Exploring the interface between a nanobody and an EthD domain protein

The starting design was a nanobody (VHH) whose CDR2 and CDR3 loops sat against a helical stretch and the adjoining loop of its target, an EthD domain-containing protein from Eurotiomycetes. All structures and outcomes described here came from computation, with no affinity ever measured.

Target sequence: MVYRAVVMYPNEPDTTFDEAYYKEHHMALVEQIWGKYGIKGWSIQKYTNAMDGSPSKYLIACTLEWESAESLQNAVKDPETPKIFEDIPKFTNKQPITLAGDSI

Starting nanobody sequence: QVQLVESGGGLVQAGGSLRLSCAASGSIYNILAMGWYRQAPGKQRELVAAIYWIGLPKYADSVKGRFTISRGNAKNTVYLQMNSLSVEDTAVYYCAARAFGKKGKIGKPEGWSYWGQGTQVTVSS

The two are predicted to dock like this:
């Protein structure tokens, strides 16, 4: 049973996103701080267009897989978790949308 | 832009409690965190507590265990529950909001985008 969080970054005309920093530095920070809380894996997807050919509403999505909802809740409560949130402006100018839910 | 309005300040005896409220209005999109600063006479403005957009709080060491920051159900109001107050907590308390992408650090006043007018909290012996 896997609990998934999805972090989606808006694709707007003025969006900036440093993919190399995100993959190399930000995700390393995530692993450093949250890795001990039962993170099972993560993947990053880039979107440029919707299937109808129009620009995608979201540029980047990261899916994080957790052992349970409690694993995610414990990770978020870590005293070092603010470092993860404060790192986001270093790679993008857009606040992400964050969702979490069960497999069905 | 964003307007912040504090309420709930006042005079309280040592050991007592107060609850501060901050209502945000205007263009509240892309707010990374909201929080409270305080400034005692002759001192620098200091961070008391902050809460990130997903609900994660952060506290100064001097208030941990006594103060609780929280968000209202509508997410445009932030509360600071202050318990076990002492004379050392006497200050003007300022609500603040940190816009996403703002330069500077969350622990420094320069890292905050919008400020309220302040509300006085006075703790008497």
């Amino acid at each position: 049973m896997v609990y998934r969080a999805v972090v989606m970054y808006p694709n707007e005309p003025d969006t900036t996103f440093d993919e190399a920093y995100y993959k190399e530095h930000h995700m390393a920070l995530v692993e450093q701080i949250w890795g001990k809380y039962g993170i099972k894996g993560w993947s990053i997807q880039k979107y440029t267009n919707a299937m109808d050919g129009s620009p995608s509403k979201y540029l980047i999505a990261c899916t994080l897989e957790w052992e349970s909802a409690e694993s995610l809740q414990n990770a978020v409560k870590d005293p070092e978790t603010p470092k993860i949130f404060e790192d986001i402006p270093k790679f993008t100018n857009k606040q992400p949308i964050t969702l979490a839910g069960d497999s069905i | 832009q964003v307007q912040l309005v504090e309420s709930g300040g006042g005079l309280v005896q040592a050991g007592g409690s107060l609850r501060l409220s901050c209502a945000a209005s205007g263009s509240i999109y892309n707010i990374l965190a909201m929080g409270w600063y305080r400034q005692a006479p002759g001192k620098q403005r200091e961070l008391v507590a902050a809460i990130y957009w997903i609900g994660l709080p952060k506290y100064a060491d001097s208030v941990k265990g006594r103060f609780t920051i929280s968000r209202g159900n509508a997410k445009n109001t932030v509360y600071l529950q202050m318990n076990s107050l002492s004379v050392e907590d006497t200050a003007v308390y300022y609500c603040a909001a940190r816009a996403f992408g703002k330069k500077g650090k969350i622990g420094k006043p320069e890292g905050w985008s919008y400020w309220g007018q302040g509300t006085q909290v006075t703790v008497s012996s």

Numbering is sequential along each chain and follows no antibody scheme. In CDR2, the nanobody's Tyr52, Trp53, Ile54 and Leu56 gathered around target Phe85. Target Glu86 formed a hydrogen bond with Tyr52 and a salt bridge with Arg98 of CDR3, and also touched the nanobody's Ile106. Phe100, also in CDR3, lay against target Ile88 and the loop from Asn93 to Pro96. Every mutation below was made in the nanobody, and each variant was built on and compared with the best design so far.

The first variant changed Trp53 to Tyr and Phe100 to Leu, and was predicted to bind far more weakly. Trp53 had reached across target Phe85, Gln95 and Pro96, sharing the last two with Phe100. The variant could not be placed reliably on the target. Shrinking both side chains probably left this surface poorly covered, though neither mutation can be blamed alone.

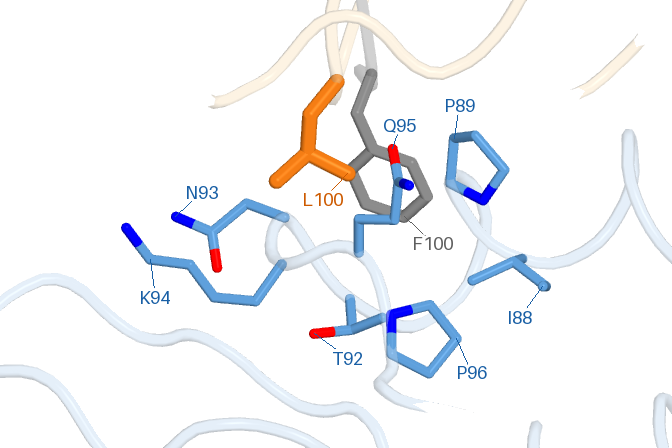
Phe100 to Leu near target Ile88 and Pro96, with the variant laid onto the earlier pose (old side chain gray, new one orange, target residues blue). Each close-up shows one of several predicted models, with close polar atoms joined by dashes; some don't hold up in repeat predictions, and the text doesn't count them.

With Tyr52 to Phe and Ile54 to Val, predicted affinity fell. Phenylalanine lacks the hydroxyl that bonded to target Glu86, and valine offers target Phe85 one carbon less than isoleucine. Either loss could have mattered, but the binding mode was too uncertain to tell.

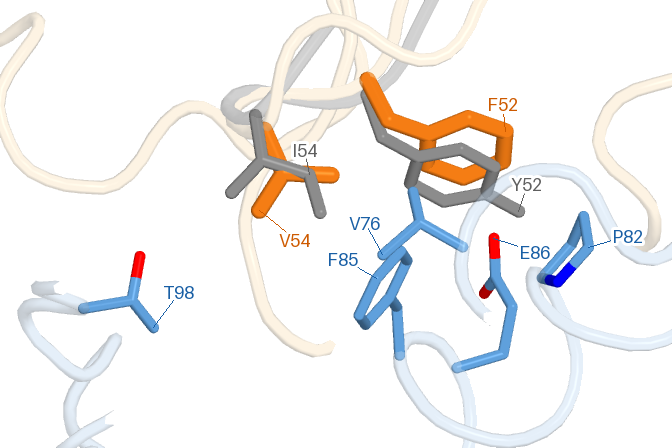
Tyr52 to Phe and Ile54 to Val, with target Val76, Pro82, Phe85 and Glu86.

A variant combining Tyr52 to His with Gly101 to Leu ranked worse. Tyr52 had rested against target Pro82, Phe85 and Glu86, whereas Gly101 only grazed target Pro89. No dependable arrangement emerged. The shorter histidine may have lacked tyrosine's reach, or leucine may have crowded CDR3.

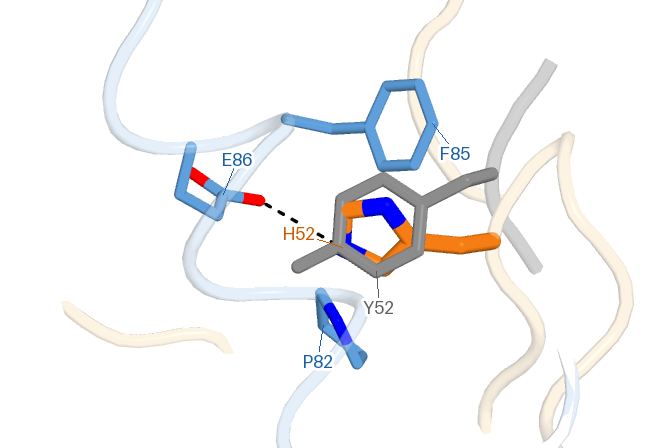
Tyr52 to His, with target Pro82, Phe85 and Glu86.

Next came Ala99 to Thr and Lys105 to Ser, and predicted affinity rose sharply. Neither position held a steady contact with the target before or after, but Asn30 in CDR1 gained a hydrogen bond to the backbone of target Asn93. This suggests an indirect effect on how the loops settled, which the local contacts do not explain. Both mutations were carried forward.

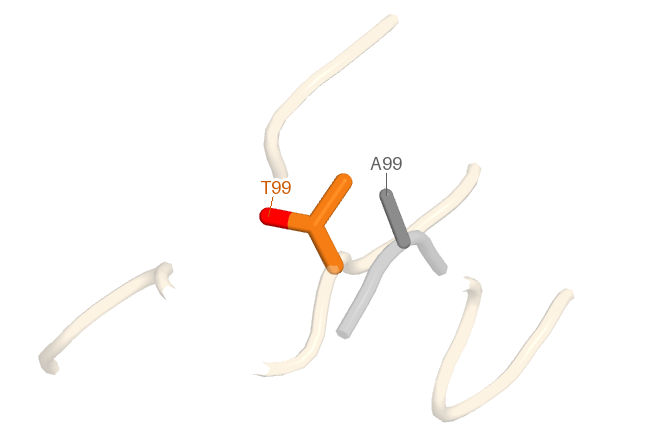
Ala99 to Thr, with no target residue near enough to be drawn.

Changing Phe100 to Leu and Ile106 to Leu gave what was expected to be a much weaker binder. Phe100 had covered target Ile88 and the neighbouring loop, and Ile106 had leaned on target Glu86. The new contacts could not be assigned with confidence. A flat ring may suit this surface better than leucine, although Phe100 was again changed alongside another residue.

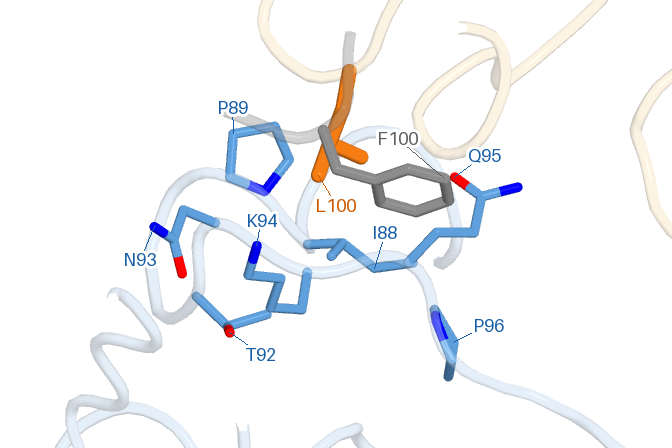
Phe100 to Leu, with target Ile88, Pro89 and the loop from Thr92 to Pro96.

Tyr29 to Trp together with Leu32 to Val was predicted to be severely damaging. In CDR1, Tyr29 had only brushed target Glu12 and Lys94, while Leu32 made a nonpolar contact with target Pro89. Valine may have been too short to keep that contact, or tryptophan too bulky at the rim, but there was no trustworthy model of the complex to check.

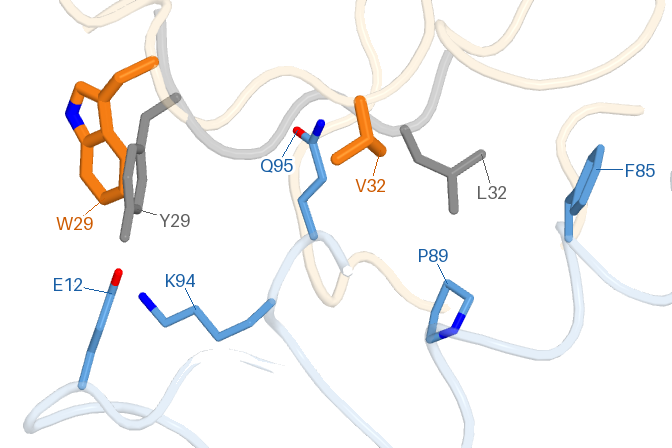
Tyr29 to Trp and Leu32 to Val, laid onto the earlier pose, with target Glu12, Pro89 and Lys94.

The variant carrying Asn30 to Tyr and Ile31 to Leu ranked far worse. Asn30 had touched target Lys94 and hydrogen-bonded to the backbone of target Asn93 and Gln95, while Ile31 scarcely reached Gln95. The variant's placement was unresolved. A small amide fits closely against exposed backbone, and a large ring probably could not take over that role.

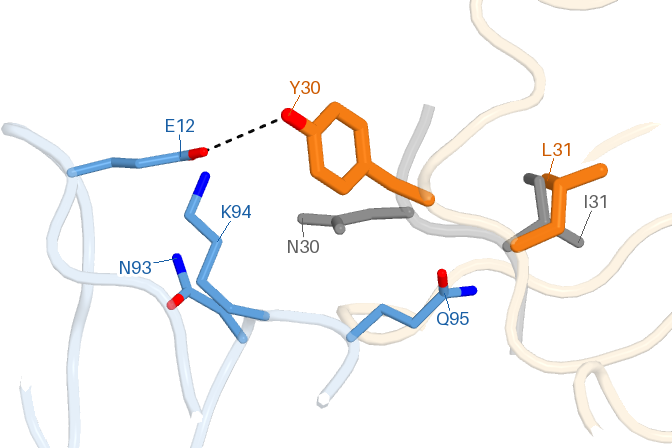
Asn30 to Tyr and Ile31 to Leu, with target Asn93, Lys94 and Gln95.

When Tyr52 to Phe was paired with Gly101 to Pro, predicted affinity fell steeply. The hydroxyl that bonded to target Glu86 was again removed, and a flexible glycine that had skimmed target Asn93 became a rigid proline. Strain in CDR3 may have added to the loss, though the complex could not be modelled with confidence.

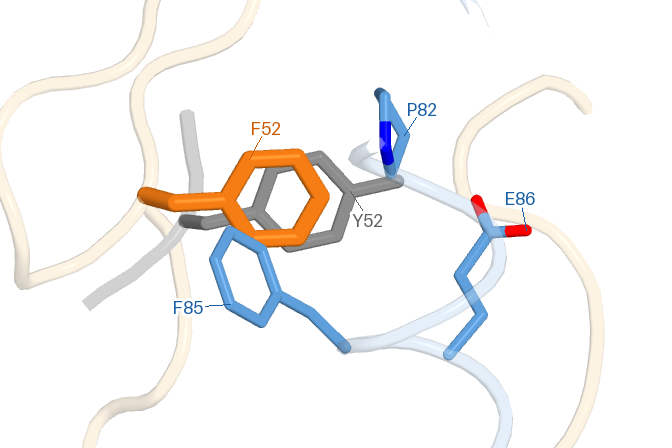
Tyr52 to Phe, with target Pro82, Phe85 and Glu86.

Leu32 to Ile with Ile106 to Leu was predicted to bind far more weakly. Ile32 gave up target Pro89 for only glancing contact with Glu86 and Gln95, and Leu106 no longer held against target Glu86. The nanobody shifted, bringing Ile54, Leu56 and Phe100 onto target Val76, Lys77 and Pro89, respectively. Meanwhile Asn30 lost its bonds to the target backbone and Tyr52 left target Phe85. Because leucine and isoleucine are isomers, the position of a branch apparently mattered at one or both sites.

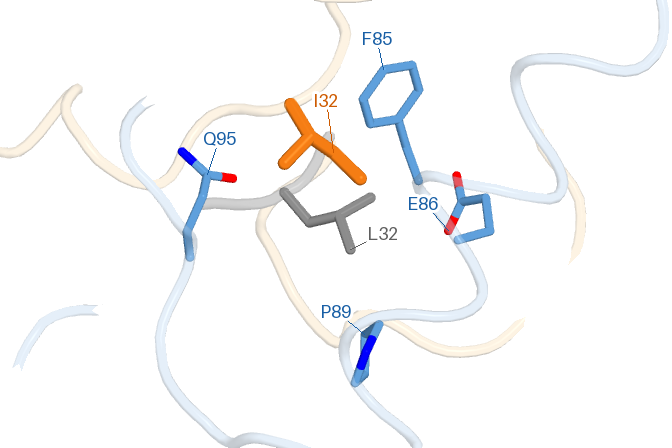
Leu32 to Ile, with target Phe85, Glu86, Pro89 and Gln95.

The variant with Lys58 to Val and Gly101 to Ala was predicted to bind more tightly. Lys58 had made no lasting contact, whereas Val58 settled against target Pro82, plausibly extending the nonpolar face of CDR2. Ala101 skimmed target Asn93 just as glycine had, but might have steadied the loop, so the credit cannot be divided. This became the best design so far.

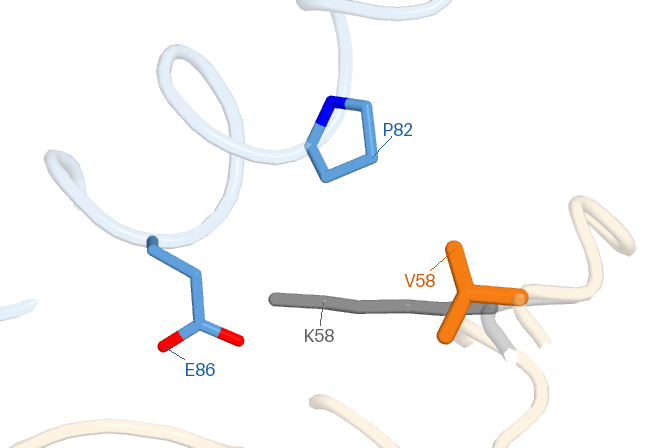
Lys58 to Val, with target Pro82 and Glu86.

Ile28 to Leu and Tyr29 to Ser were together predicted to be advantageous. Neither position consistently touched the target in either design. Elsewhere, the backbone of nanobody Ile106 gained a hydrogen bond to target Glu86, while Asn30 lost contact with target Lys94. A small readjustment of the loops is possible, but the contacts offer no direct explanation. Both mutations were kept.

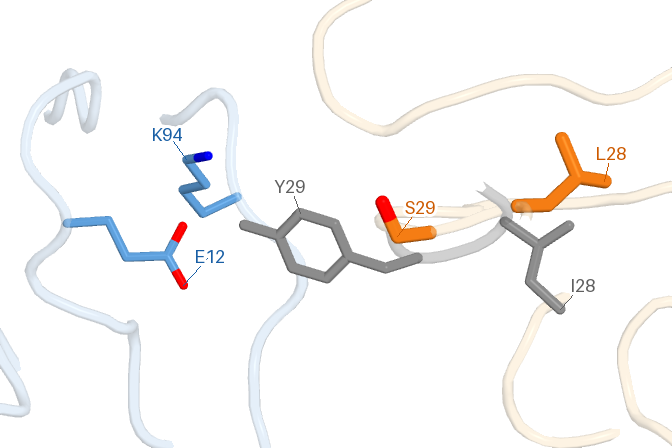
Ile28 to Leu and Tyr29 to Ser, with target Glu12 and Lys94.

Leu56 to Tyr with Gly107 to Ser left predicted affinity about the same. Tyr56 kept leucine's contacts with target Thr81, Pro82 and Phe85, reached target Lys77 and hydrogen-bonded to the backbone of target Asp78. Position 107 had no steady contact either way, but the bond from the Ile106 backbone to target Glu86 disappeared. Gains and losses may have cancelled, and the mutations were not kept.

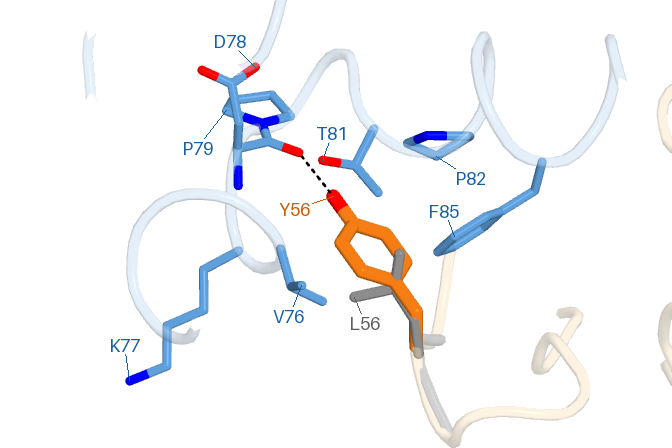
Leu56 to Tyr, with target Lys77, Asp78, Thr81, Pro82 and Phe85.

A variant with Tyr52 to Phe and Ile106 to Val was expected to be a far weaker binder. Phe52 still lay against target Pro82, Phe85 and Glu86, and Val106 still touched Glu86. However, that glutamate lost its hydrogen bonds to both positions, as well as its salt bridge with nanobody Arg98. A carboxylate covered without polar partners is costly, which probably outweighed the new packing of Lys103 against target Pro89.

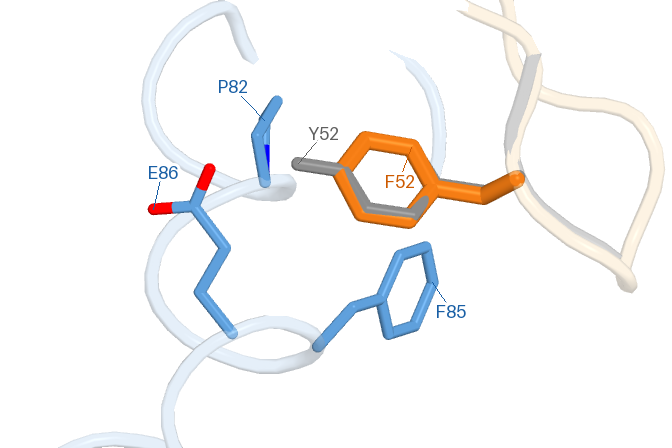
Tyr52 to Phe beside target Pro82, Phe85 and Glu86.

Ile54 to Val combined with Lys103 to Pro ranked worse. Val54 preserved the contact with target Phe85. Lys103 had been hydrogen-bonded to the backbone of target Pro89, whereas Pro103, which cannot donate a hydrogen bond, made no stable contact. That loss is a plausible cause, though the smaller valine may also have contributed.

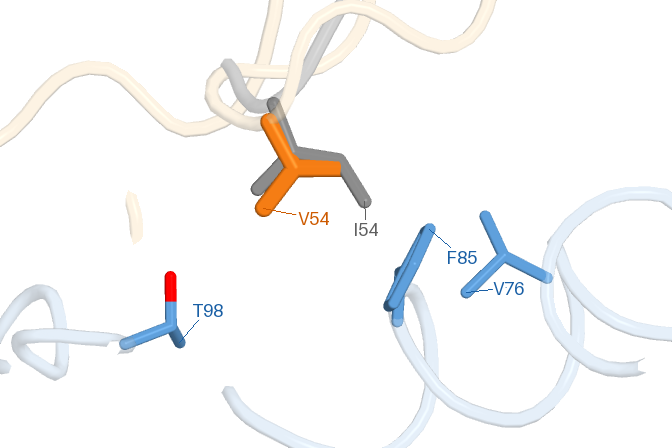
Ile54 to Val, with target Val76, Phe85 and Thr98.

Arg98 to Asn with Ile106 to Val was predicted to be tolerated, ranking about level with the best design so far. The salt bridge to target Glu86 vanished, but Val106 kept the backbone hydrogen bond to it. Asn30 traded its bond to target Asn93 for contact with Lys94 and Gln95, Phe100 reached target Pro89, and Leu56 and Val58 drew away from target Thr81 and Pro82. The salt bridge thus seemed dispensable in this setting. Since Val106 was tolerated here, its earlier pairing with Phe52 probably suffered mainly from the missing hydroxyl. Neither mutation was carried forward.

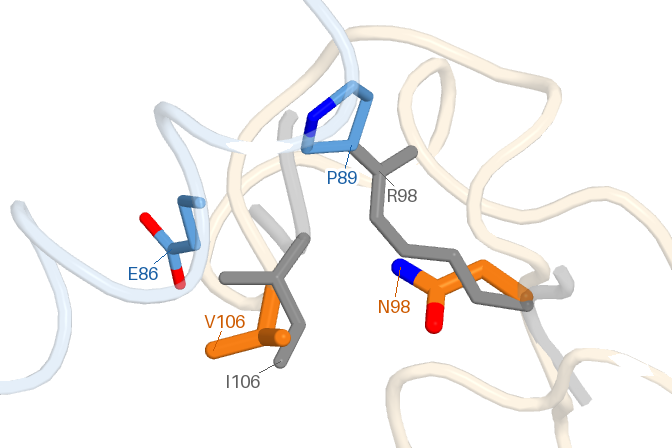
Arg98 to Asn and Ile106 to Val, with target Glu86 and Pro89.

With Lys103 to Trp and Ile106 to Arg, predicted affinity fell by a wide margin. Trp103 rested against target Lys90 instead of bonding to the backbone of Pro89. Arg106 kept neither the packing nor the backbone bond to target Glu86, despite its complementary charge. Geometry seems to have counted for more than charge at this position.

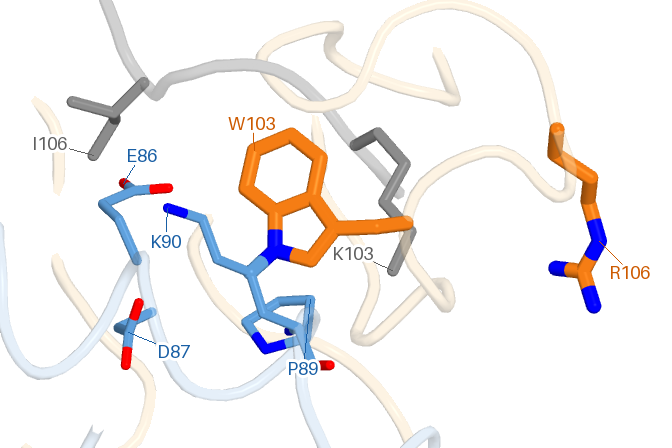
Lys103 to Trp and Ile106 to Arg, with the old nanobody laid onto the new pose beside target Glu86, Asp87, Pro89 and Lys90.

The best design overall carried Ile28 to Leu, Tyr29 to Ser, Lys58 to Val, Ala99 to Thr, Gly101 to Ala and Lys105 to Ser. It was predicted to bind far more tightly than the starting design, and its interface was modelled with confidence.

Final nanobody sequence: QVQLVESGGGLVQAGGSLRLSCAASGSLSNILAMGWYRQAPGKQRELVAAIYWIGLPVYADSVKGRFTISRGNAKNTVYLQMNSLSVEDTAVYYCAARTFAKKGSIGKPEGWSYWGQGTQVTVSS

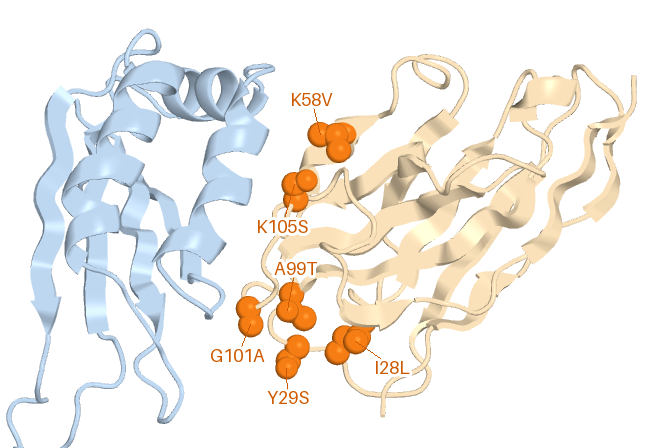
The final complex, with the target pale blue, the nanobody pale orange and the side chains that differ from the start as orange spheres.

Against this target, the predictions favored an aromatic and nonpolar CDR2 face around target Pro82 and Phe85, built from Tyr52, Trp53, Ile54, Leu56 and Val58, with room for tyrosine at position 56. They also favored hydrogen bonds to target Glu86 from the Tyr52 hydroxyl and the Ile106 backbone, while the Arg98 salt bridge appeared more replaceable. Further along, the preferred design set Leu32 against target Pro89 and the Phe100 ring across target Ile88 and Lys94 to Pro96, with Asn30 and Lys103 bonding to the target's backbone.

Because the mutations came in pairs, these preferences remain inferences. The predictions argued against removing the Tyr52 hydroxyl, shrinking the central aromatics, enlarging Asn30, reshaping Leu32, putting leucine or arginine at position 106, or placing proline at 101 or 103. They favored keeping the central contacts and adjusting positions that had little or no contact with the target, mostly with small side chains.